# Reading an antibody interface with a KTSC domain-containing protein, mutation by mutation

The target was a bacterial KTSC domain-containing protein: MTDWVYVRSSAIRKVGYESASQRMYIDFNDSDPYYEFYGVPESVFKEFVNADSVGRYYHDYIKDQYDC

The starting antibody Fv had a heavy chain (HC) and a light chain (LC), each numbered sequentially: VH: EVQLVESGGGLVQPGGSLRLSCAASGFTFSDYEMNWVRQAPGKGLEWVGEIDIKLNRYTTHYAESVKGRFTISRDDSKNSLYLQMNSLKTEDTAVYYCARTVFLKFRGSIWVDVLDPWGQGTTVTVSS VL: DIVMTQTPLSLSVTPGQPASISCKSSQSLEIIFGLIYLNWVLQKPGQSPQRLIYEASNRHSGVPDRFSGSGSGTDFTLKISRVEAEDVGVYYCMQNRNGRTFGQGTKLEIK

The two are predicted to dock like this:
């Protein structure tokens, strides 16, 4: 089951996480349906959605860090 | 004032089709995700589905009980939400409400969604 | 689907007395940082539903403070400290963690 968290961001609408498979999904505001990221620890998901800037966190810590 | 007004309900035979409308006023309709919720006579509430905004590609989601038979659409230029119901069954008999999704700040970047307001409902009866 | 079970399904209360409604979910509604995907909705006689409580315990604007929500995980409670005649109706809990599902409803009547 994917848990979705809505975030306030100019680029990201919501982030989904499946703890059993360590899959993370990002729904960007103006693009295709969800982008999928593999092998994402739950702690990273939690830091991501709680970040002061979700967009900056994505760029700094998610983008290019996990298999898609 | 924010208002949602459903219409298009009526009597239809099993296997038939019906299209419901929800007219919105008092807010920028195109900015809000919209929902359909129904209530069978003497029964509780059942969520039917949702449709997202244009920015999020008008993505729809449906309850399992209606997947493949019901289609939610919207026309932002007419401030209108629609529910196309096909292959109707007697268990689809209900009052159908539209409801707006509103996001409220929780903490930091996290927002939570609620349904507010709800329309007054339109009655669909599926009977031979 | 996450199943929501309400108890009791009906209760009759003398005006001025408290009321308590239980809602249990088949899966946890709490994920991170105390984020809880549990809402309460009221449908008064002859009216459409209206929101009451969000995030398990937060009253919607205009909801009297005699209404309080509590709970975590899978167990949630709505309490009315002193029931008034205007409180009659059917109370639904609703989860929004995965899709949306409602409890069966609890009909509150004045005795």
């Amino acid at each position: 089951m994917t848990d979705w968290v809505y975030v306030r961001s100019s680029a990201i609408r919501k982030v989904g996480y499946e703890s059993a498979s360590q899959r993370m999904y990002i729904d960007f505001n103006d693009s295709d349906p969800y982008y999928e990221f593999y092998g994402v620890p739950e702690s990273v998901f939690k830091e991501f959605v709680n970040a002061d800037s979700v967009g900056r966190y994505y760029h700094d810590y998610i983008k290019d860090q996990y298999d898609c | 004032e924010v208002q949602l007004v459903e219409s298009g309900g009526g009597l239809v035979q099993p296997g038939g089709s019906l299209r419901l409308s929800c007219a919105a006023s008092g807010f920028t309709f195109s900015d809000y995700e919209m929902n359909w919720v129904r209530q069978a006579p003497g029964k509780g509430l059942e969520w039917v589905g949702e449709i997202d905004i244009k920015l999020n590609r008008y993505t729809t989601h449906y309850a399992e009980s209606v997947k493949g038979r019901f289609t939610i659409s919207r026309d932002d230029s007419k401030n209108s939400l629609y529910l196309q119901m096909n292959s109707l069954k007697t268990e689809d008999t209900a009052v159908y409400y539209c409801a707006r999704t509103v996001f409220l700040k929780f903490r930091g970047s996290i927002w939570v969604d609620v349904l507010d307001p709800w329309g007054q409902g339109t009655t669909v009866t599926v009977s031979s | 689907d996450i199943v929501m079970t309400q108890t009791p399904l009906s209760l009759s209360v003398t005006p001025g007395q408290p009321a308590s409604i239980s809602c249990k979910s088949s899966q946890s509604l709490e994920i991170i940082f105390g984020l809880i995907y549990l809402n309460w909705v009221l449908q008064k006689p002859g009216q459409s539903p209206q929101r009451l409580i969000y995030e398990a315990s937060n009253r919607h604007s205009g909801v009297p403070d005699r209404f309080s929500g509590s709970g975590s995980g899978t167990d949630f409670t709505l309490k009315i400290s002193r029931v008034e005649a205007e409180d009659v109706g059917v109370y639904y809990c609703m989860q929004n963690r995965n899709g949306r599902t409602f409890g069966q409803g609890t009909k509150l009547e004045i005795k």

All structures and effects on binding described here came from computational prediction, not from laboratory measurement.

## Step 1: LC p.Gln27Tyr

For LC p.Gln27Tyr, predicted binding to the target was steady. In CDR-L1, the glutamine had rested against target Met1, and the tyrosine did the same. An aromatic ring apparently added little beside this terminal residue, and the starting design remained the baseline.

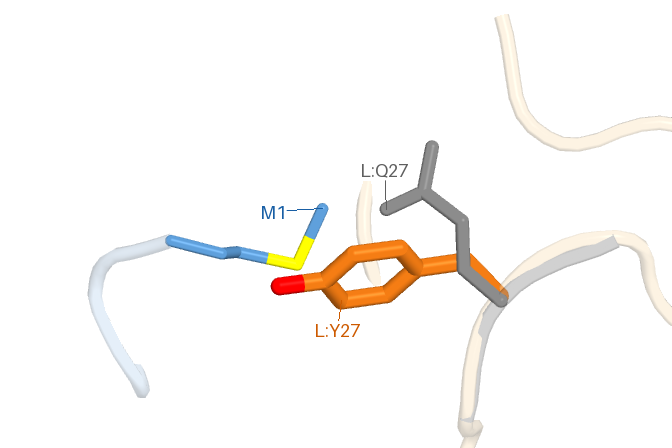
LC p.Gln27Tyr beside target Met1, with the old binder overlaid on the new pose, the old side chain gray, the new one orange and the target blue. The close-ups each come from a single predicted structure, whose polar contacts are dashed; the text counts only contacts that most of the models share.

## Step 2: HC p.Arg57Thr

Binding-wise, the HC p.Arg57Thr variant was predicted to be essentially unchanged. The CDR-H2 arginine had formed a salt bridge with target Asp27 and hydrogen bonds to the backbone of target Phe28 and Ser31. Threonine retained only the packing against target Asp32. Those polar links therefore seemed dispensable, perhaps because water could satisfy the same groups. The baseline kept its arginine.

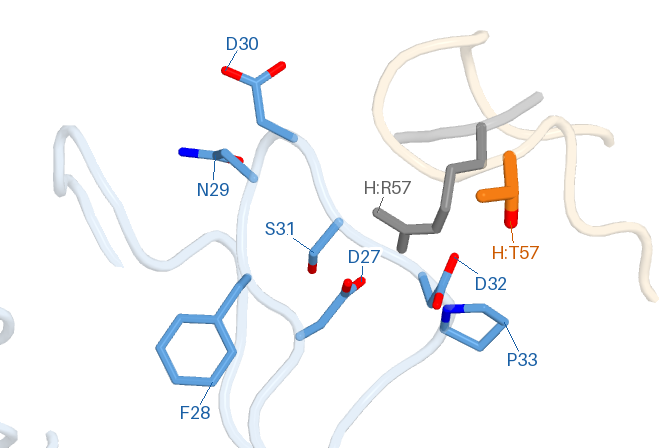
HC p.Arg57Thr alongside the target segment from Asp27 to Pro33.

## Step 3: LC p.Ile31Thr

The LC p.Ile31Thr substitution was neutral with respect to predicted affinity and was not adopted. Both side chains at this CDR-L1 position lay against target Asp3, while neighboring residues gained some contacts and lost others. Threonine shares isoleucine's branching at the beta carbon, so compact shape may have mattered more here than hydrophobicity.

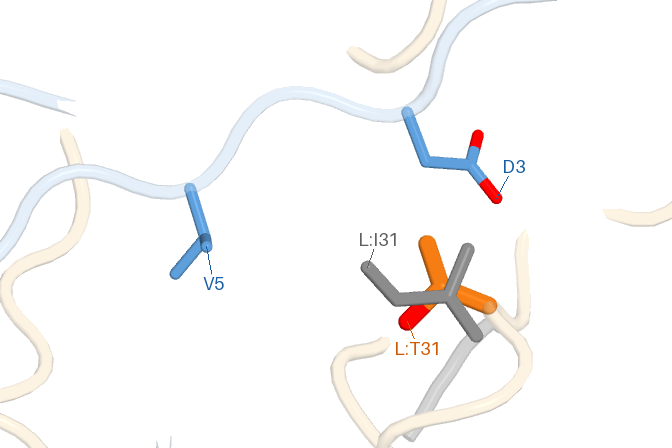
LC p.Ile31Thr with target Asp3 and Val5.

## Step 4: HC p.Ile110Val

For the HC p.Ile110Val variant, binding was expected to persist unchanged. The CDR-H3 isoleucine had touched both target Val5, on a strand, and target Val49, on a helix. Valine, a carbon shorter, reached only Val5. A smaller nonpolar, beta-branched residue seemed sufficient, but it did not displace the baseline.

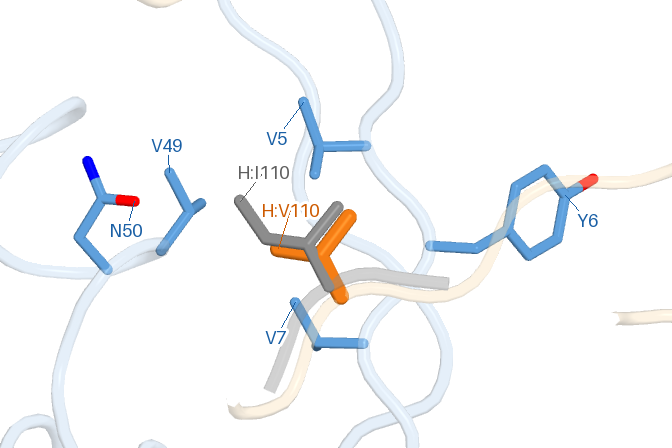
HC p.Ile110Val among target Val5, Tyr6, Val7, Val49 and Asn50.

## Step 5: HC p.Ile110Leu

With HC p.Ile110Leu, the binder was predicted to hold the target less firmly. The complex could not be modelled with confidence, so nothing reliable could be said about what replaced isoleucine's contacts with target Val5 and Val49. Leucine matches isoleucine in size but branches farther from the backbone. Given the tolerance of valine, a preference for beta branching was a plausible inference, and isoleucine stayed.

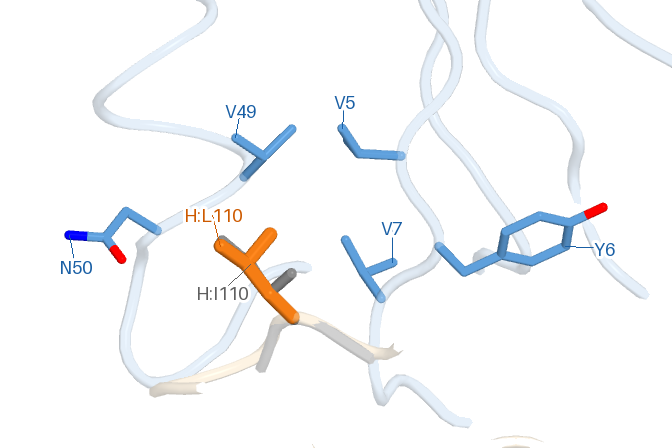
HC p.Ile110Leu near target Val5 to Val7, Val49 and Asn50.

## Step 6: HC p.Arg107Lys

The computed effect of HC p.Arg107Lys was neutral for binding. This CDR-H3 arginine had only grazed target Asn50, and lysine found no consistent partner on the target. The exchange preserved the positive charge at a position with little contact to lose, and the baseline stood.

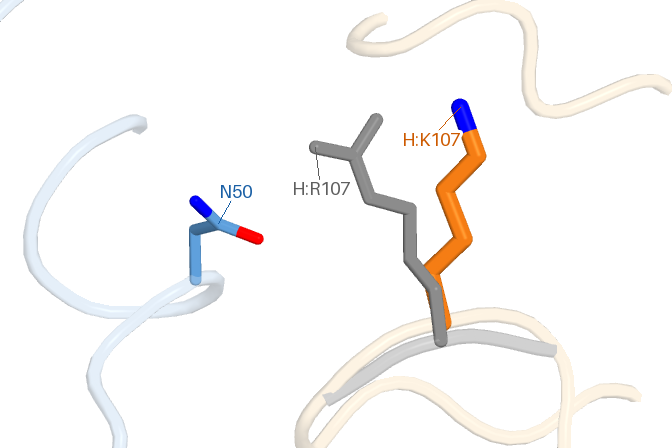
HC p.Arg107Lys near target Asn50.

## Step 7: LC p.Tyr37Phe

For LC p.Tyr37Phe, modelled binding stayed level. The CDR-L1 tyrosine had hydrogen-bonded to the backbone of target Trp4, whereas phenylalanine, lacking the hydroxyl, merely brushed that residue. The bond may have repaid little more than the cost of stripping water from its partners. Tyrosine was retained.

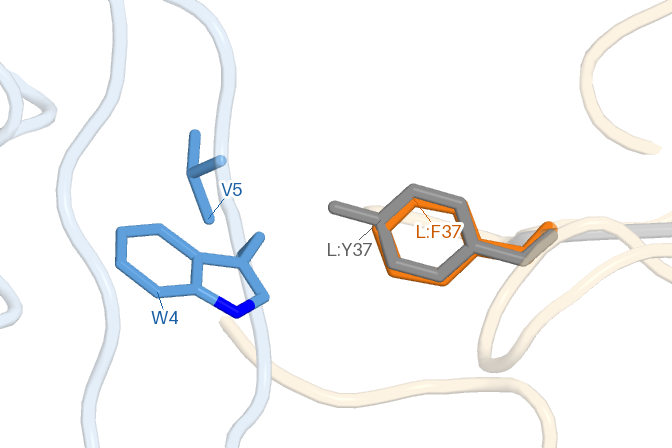
LC p.Tyr37Phe beside target Trp4 and Val5.

## Step 8: HC p.Trp111Leu

In predicted binding, the HC p.Trp111Leu variant was greatly improved. The CDR-H3 tryptophan had made a backbone-to-backbone hydrogen bond with target Tyr6 and leaned on target Arg8. Leucine preserved that bond and fitted against target Tyr6, Val7 and Arg8, while HC Ser109 gained a hydrogen bond to the backbone of target Asp52.

The smaller side chain thus touched more of the target segment. The bulky, rigid indole had probably kept the loop from settling against it. This variant became the baseline.

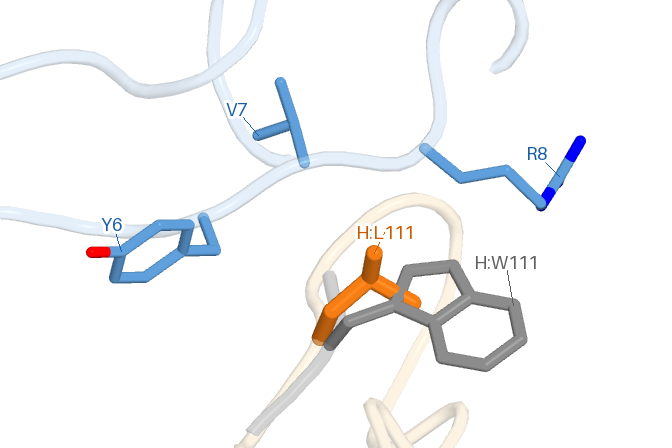
HC p.Trp111Leu against target Tyr6, Val7 and Arg8.

## Step 9: HC p.Leu55Tyr

The HC p.Leu55Tyr substitution reduced predicted affinity for the target. In the baseline, this CDR-H2 leucine lay against target Asn29 and Asp30, and its backbone hydrogen-bonded to that of Asp30. Tyrosine kept the Asn29 contact and bonded to the backbone of target Ser10, but let go of Asp30. Accommodating the longer ring may have pulled the binder away from that target loop, and the mutation was dropped.

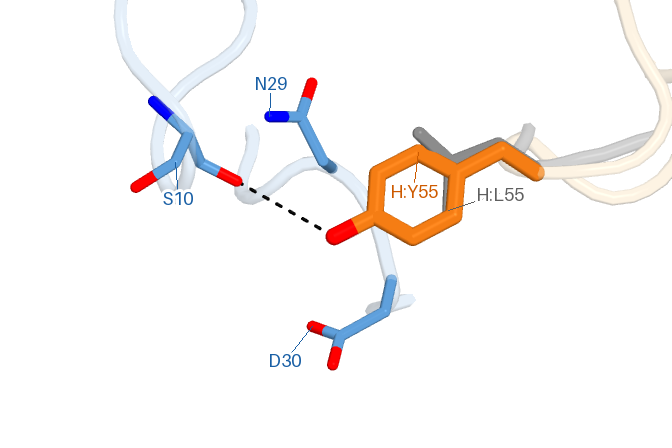
HC p.Leu55Tyr with target Ser10, Asn29 and Asp30.

## Step 10: HC p.Leu111Ala

For the HC p.Leu111Ala variant, binding was expected to deteriorate sharply. Alanine maintained the backbone hydrogen bond and packing with target Tyr6 but fell short of target Val7 and Arg8. Simply removing tryptophan's bulk therefore seemed insufficient to explain step 8: the position also appeared to need enough side chain to cover those residues. Leucine remained in the baseline.

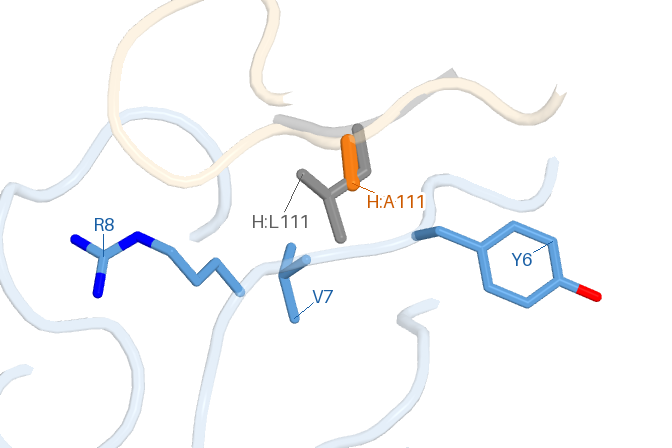
HC p.Leu111Ala next to target Tyr6, Val7 and Arg8.

## Step 11: HC p.Ser109Lys

With HC p.Ser109Lys, the modelled binder held the target about as firmly as before. This CDR-H3 position kept its main-chain hydrogen bond with target Arg8. Serine's bonds to the backbone of target Ala51 and Asp52 gave way to lysine packing against target Asp52 and Val54, with its positive charge close to Arg8. Gains and penalties may have cancelled, and serine stayed.

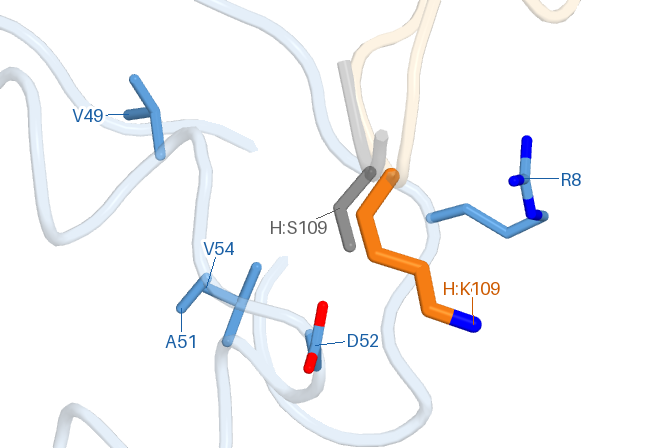
HC p.Ser109Lys among target Arg8, Val49, Ala51, Asp52 and Val54.

## Step 12: HC p.Arg107Gly

The predicted effect of HC p.Arg107Gly on binding was neutral. Glycine, like arginine, made only glancing contact with target Asn50. Together with the lysine result, this suggested that neither charge nor side-chain length mattered much at this point in CDR-H3. The baseline was unchanged.

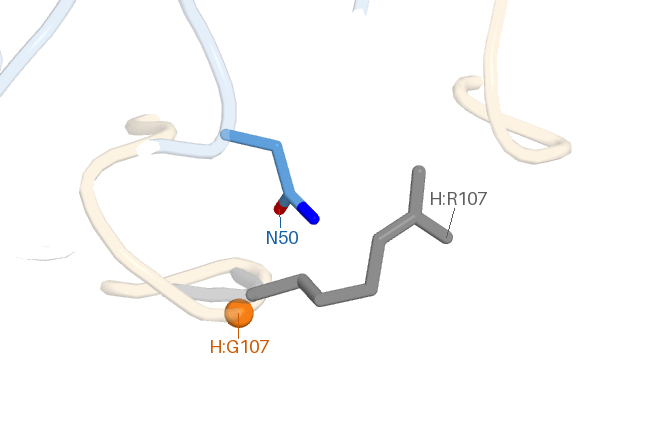
HC p.Arg107Gly beside target Asn50.

## Step 13: LC p.Ile32Arg

For LC p.Ile32Arg, computed binding to the target was lower. The CDR-L1 isoleucine had nestled against Phe45 and Lys46 on a target helix. Arginine gave up both and formed a salt bridge with target Glu42 instead. The new ion pair apparently could not compensate for the lost nonpolar packing, so isoleucine was kept.

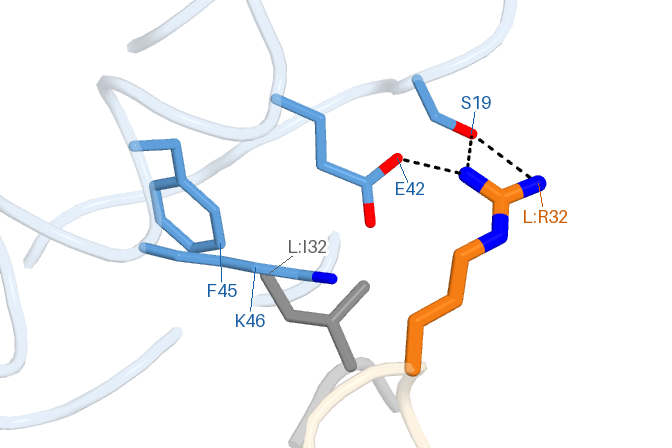
LC p.Ile32Arg with target Ser19, Glu42, Phe45 and Lys46.

## Step 14: LC p.Ile31His

Binding-wise, the LC p.Ile31His variant was predicted to be severely impaired and was set aside. Histidine still touched target Asp3 and also reached target Val5, while HC Ser109 lost its bond to the backbone of target Asp52. These contacts did not readily explain so large a drop. Since isoleucine and threonine had both been tolerated, the ring may have fitted poorly in a space suited to compact, branched residues.

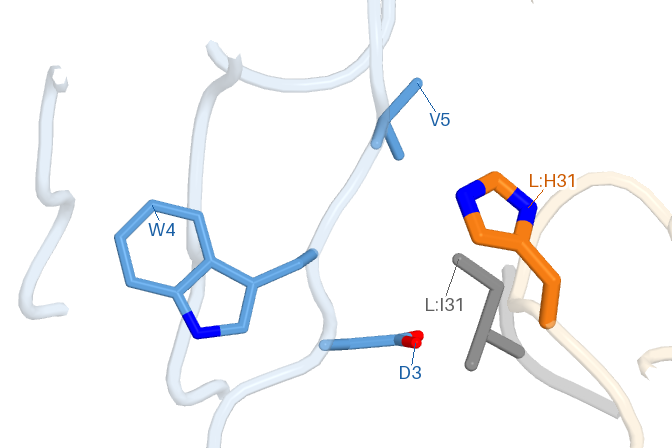
LC p.Ile31His alongside target Asp3, Trp4 and Val5.

## Step 15: HC p.Lys105Glu

The HC p.Lys105Glu substitution enhanced predicted affinity for the target. The CDR-H3 lysine had placed a positive charge near the similarly charged target Arg8. Glutamate lay against that arginine and formed a salt bridge with it, and the backbone of HC Gly108 gained a hydrogen bond to the same residue. Turning repulsion into attraction was the likely source of the gain. The mutation joined HC p.Trp111Leu in the baseline.

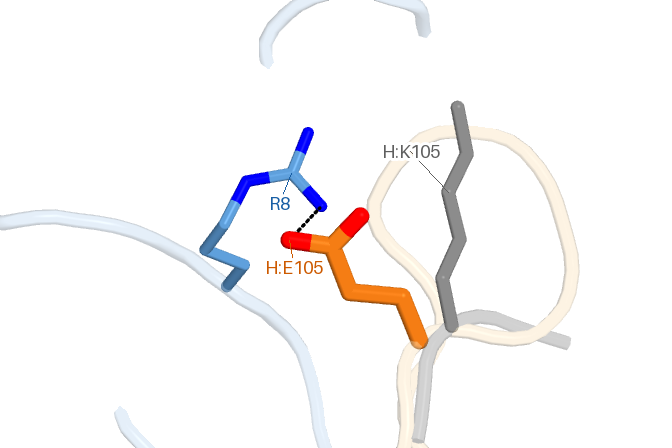
HC p.Lys105Glu next to target Arg8.

## Step 16: HC p.Ile110Lys

For the HC p.Ile110Lys variant, binding was predicted to deteriorate greatly. Lysine still touched target Val5 and hydrogen-bonded to target Asn50, but the contact with target Val49 disappeared, as did the bond from HC Ser109 to target Asp52. Valine had lost Val49 without evident harm, so the likelier problems were a charge in nonpolar surroundings and the absence of beta branching. The baseline kept isoleucine.

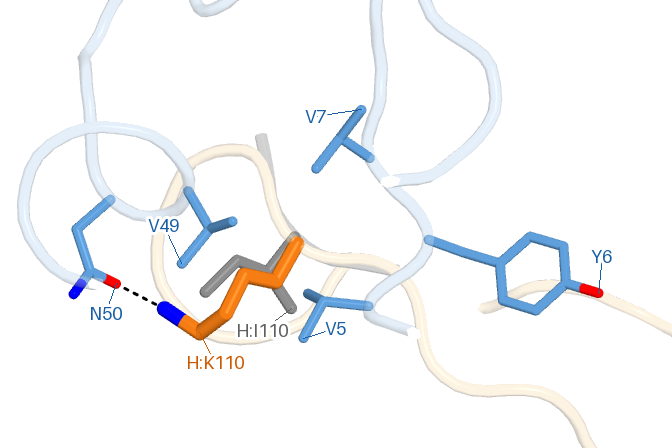
HC p.Ile110Lys among target Val5, Tyr6, Val7, Val49 and Asn50.

## Step 17: HC p.Asp52Glu

With HC p.Asp52Glu, the binder was expected to hold the target about as firmly. Both acids at this CDR-H2 position formed a salt bridge with target Arg13, and the longer glutamate also packed against it. Nearby, HC Asn56 gained a hydrogen bond to that arginine, while HC Leu55 lost its packing with target Asp30. Extra reach with the same charge brought no clear benefit, and the mutation was not carried forward.

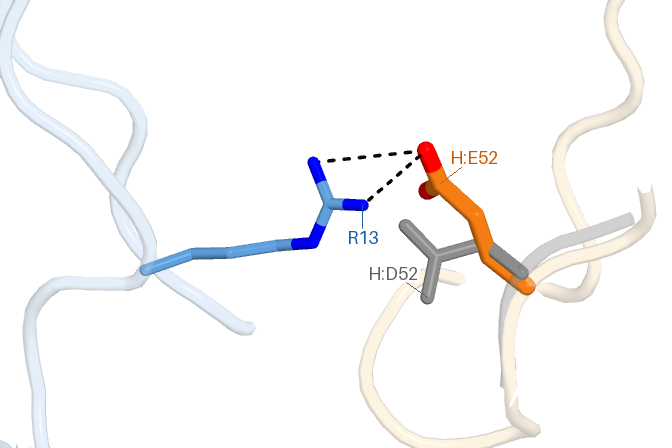
HC p.Asp52Glu beside target Arg13, with the old binder overlaid on the new pose.

## Step 18: HC p.Asp52Leu

The computed effect of HC p.Asp52Leu was favorable for binding, and this variant became the baseline. Leucine replaced the salt bridge to target Arg13 with packing against that residue. HC Asn56 traded its Arg13 contact for a hydrogen bond to target Asn29, LC Ile2 picked up target Met1, and HC Leu55 no longer rested on target Asp30.

Target Arg13 still had a charged partner in HC Glu33. Another acid, whether aspartate or glutamate, may have cost more to desolvate than it returned, whereas leucine could cover the arginine without that penalty.

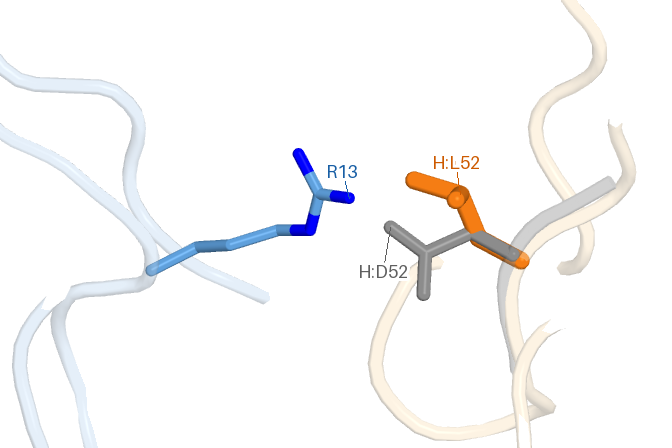
HC p.Asp52Leu beside target Arg13, with the old binder superimposed on the new pose.

## The resulting design and the target's preferences

The best design overall carried HC p.Asp52Leu + p.Lys105Glu + p.Trp111Leu with an unaltered LC, and was predicted to bind far better than the start.

Its sequence was: VH: EVQLVESGGGLVQPGGSLRLSCAASGFTFSDYEMNWVRQAPGKGLEWVGEILIKLNRYTTHYAESVKGRFTISRDDSKNSLYLQMNSLKTEDTAVYYCARTVFLEFRGSILVDVLDPWGQGTTVTVSS VL: DIVMTQTPLSLSVTPGQPASISCKSSQSLEIIFGLIYLNWVLQKPGQSPQRLIYEASNRHSGVPDRFSGSGSGTDFTLKISRVEAEDVGVYYCMQNRNGRTFGQGTKLEIK

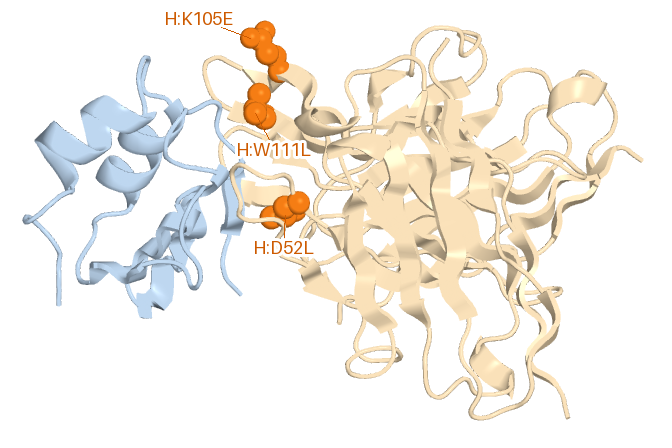
The whole final complex, with the target pale blue, the binder pale orange and side chains that differ from the start shown as orange spheres.

The final interface was modelled with confidence, with CDR-H3 running along target Val5 to Arg8 and held by backbone hydrogen bonds from HC Ser109 and Leu111. Here the predictions favored a medium-sized aliphatic residue at HC 111, isoleucine or valine at HC 110, and an acid at HC 105 facing target Arg8. In CDR-H2, they favored leucine at HC 52, with HC Glu33 supplying the salt bridge to target Arg13, and leucine over tyrosine at HC 55. In CDR-L1, they favored a compact, beta-branched residue at LC 31 and nonpolar packing from LC 32 against the target helix. HC 57, 107 and 109 and LC 27 and 37 tolerated the replacements tried.

The predictions argued against tryptophan or alanine at HC 111, leucine or lysine at HC 110, lysine at HC 105, histidine at LC 31 and arginine at LC 32. Overall, they favored closely fitting nonpolar side chains, with a well-placed acidic partner for each of target Arg8 and Arg13.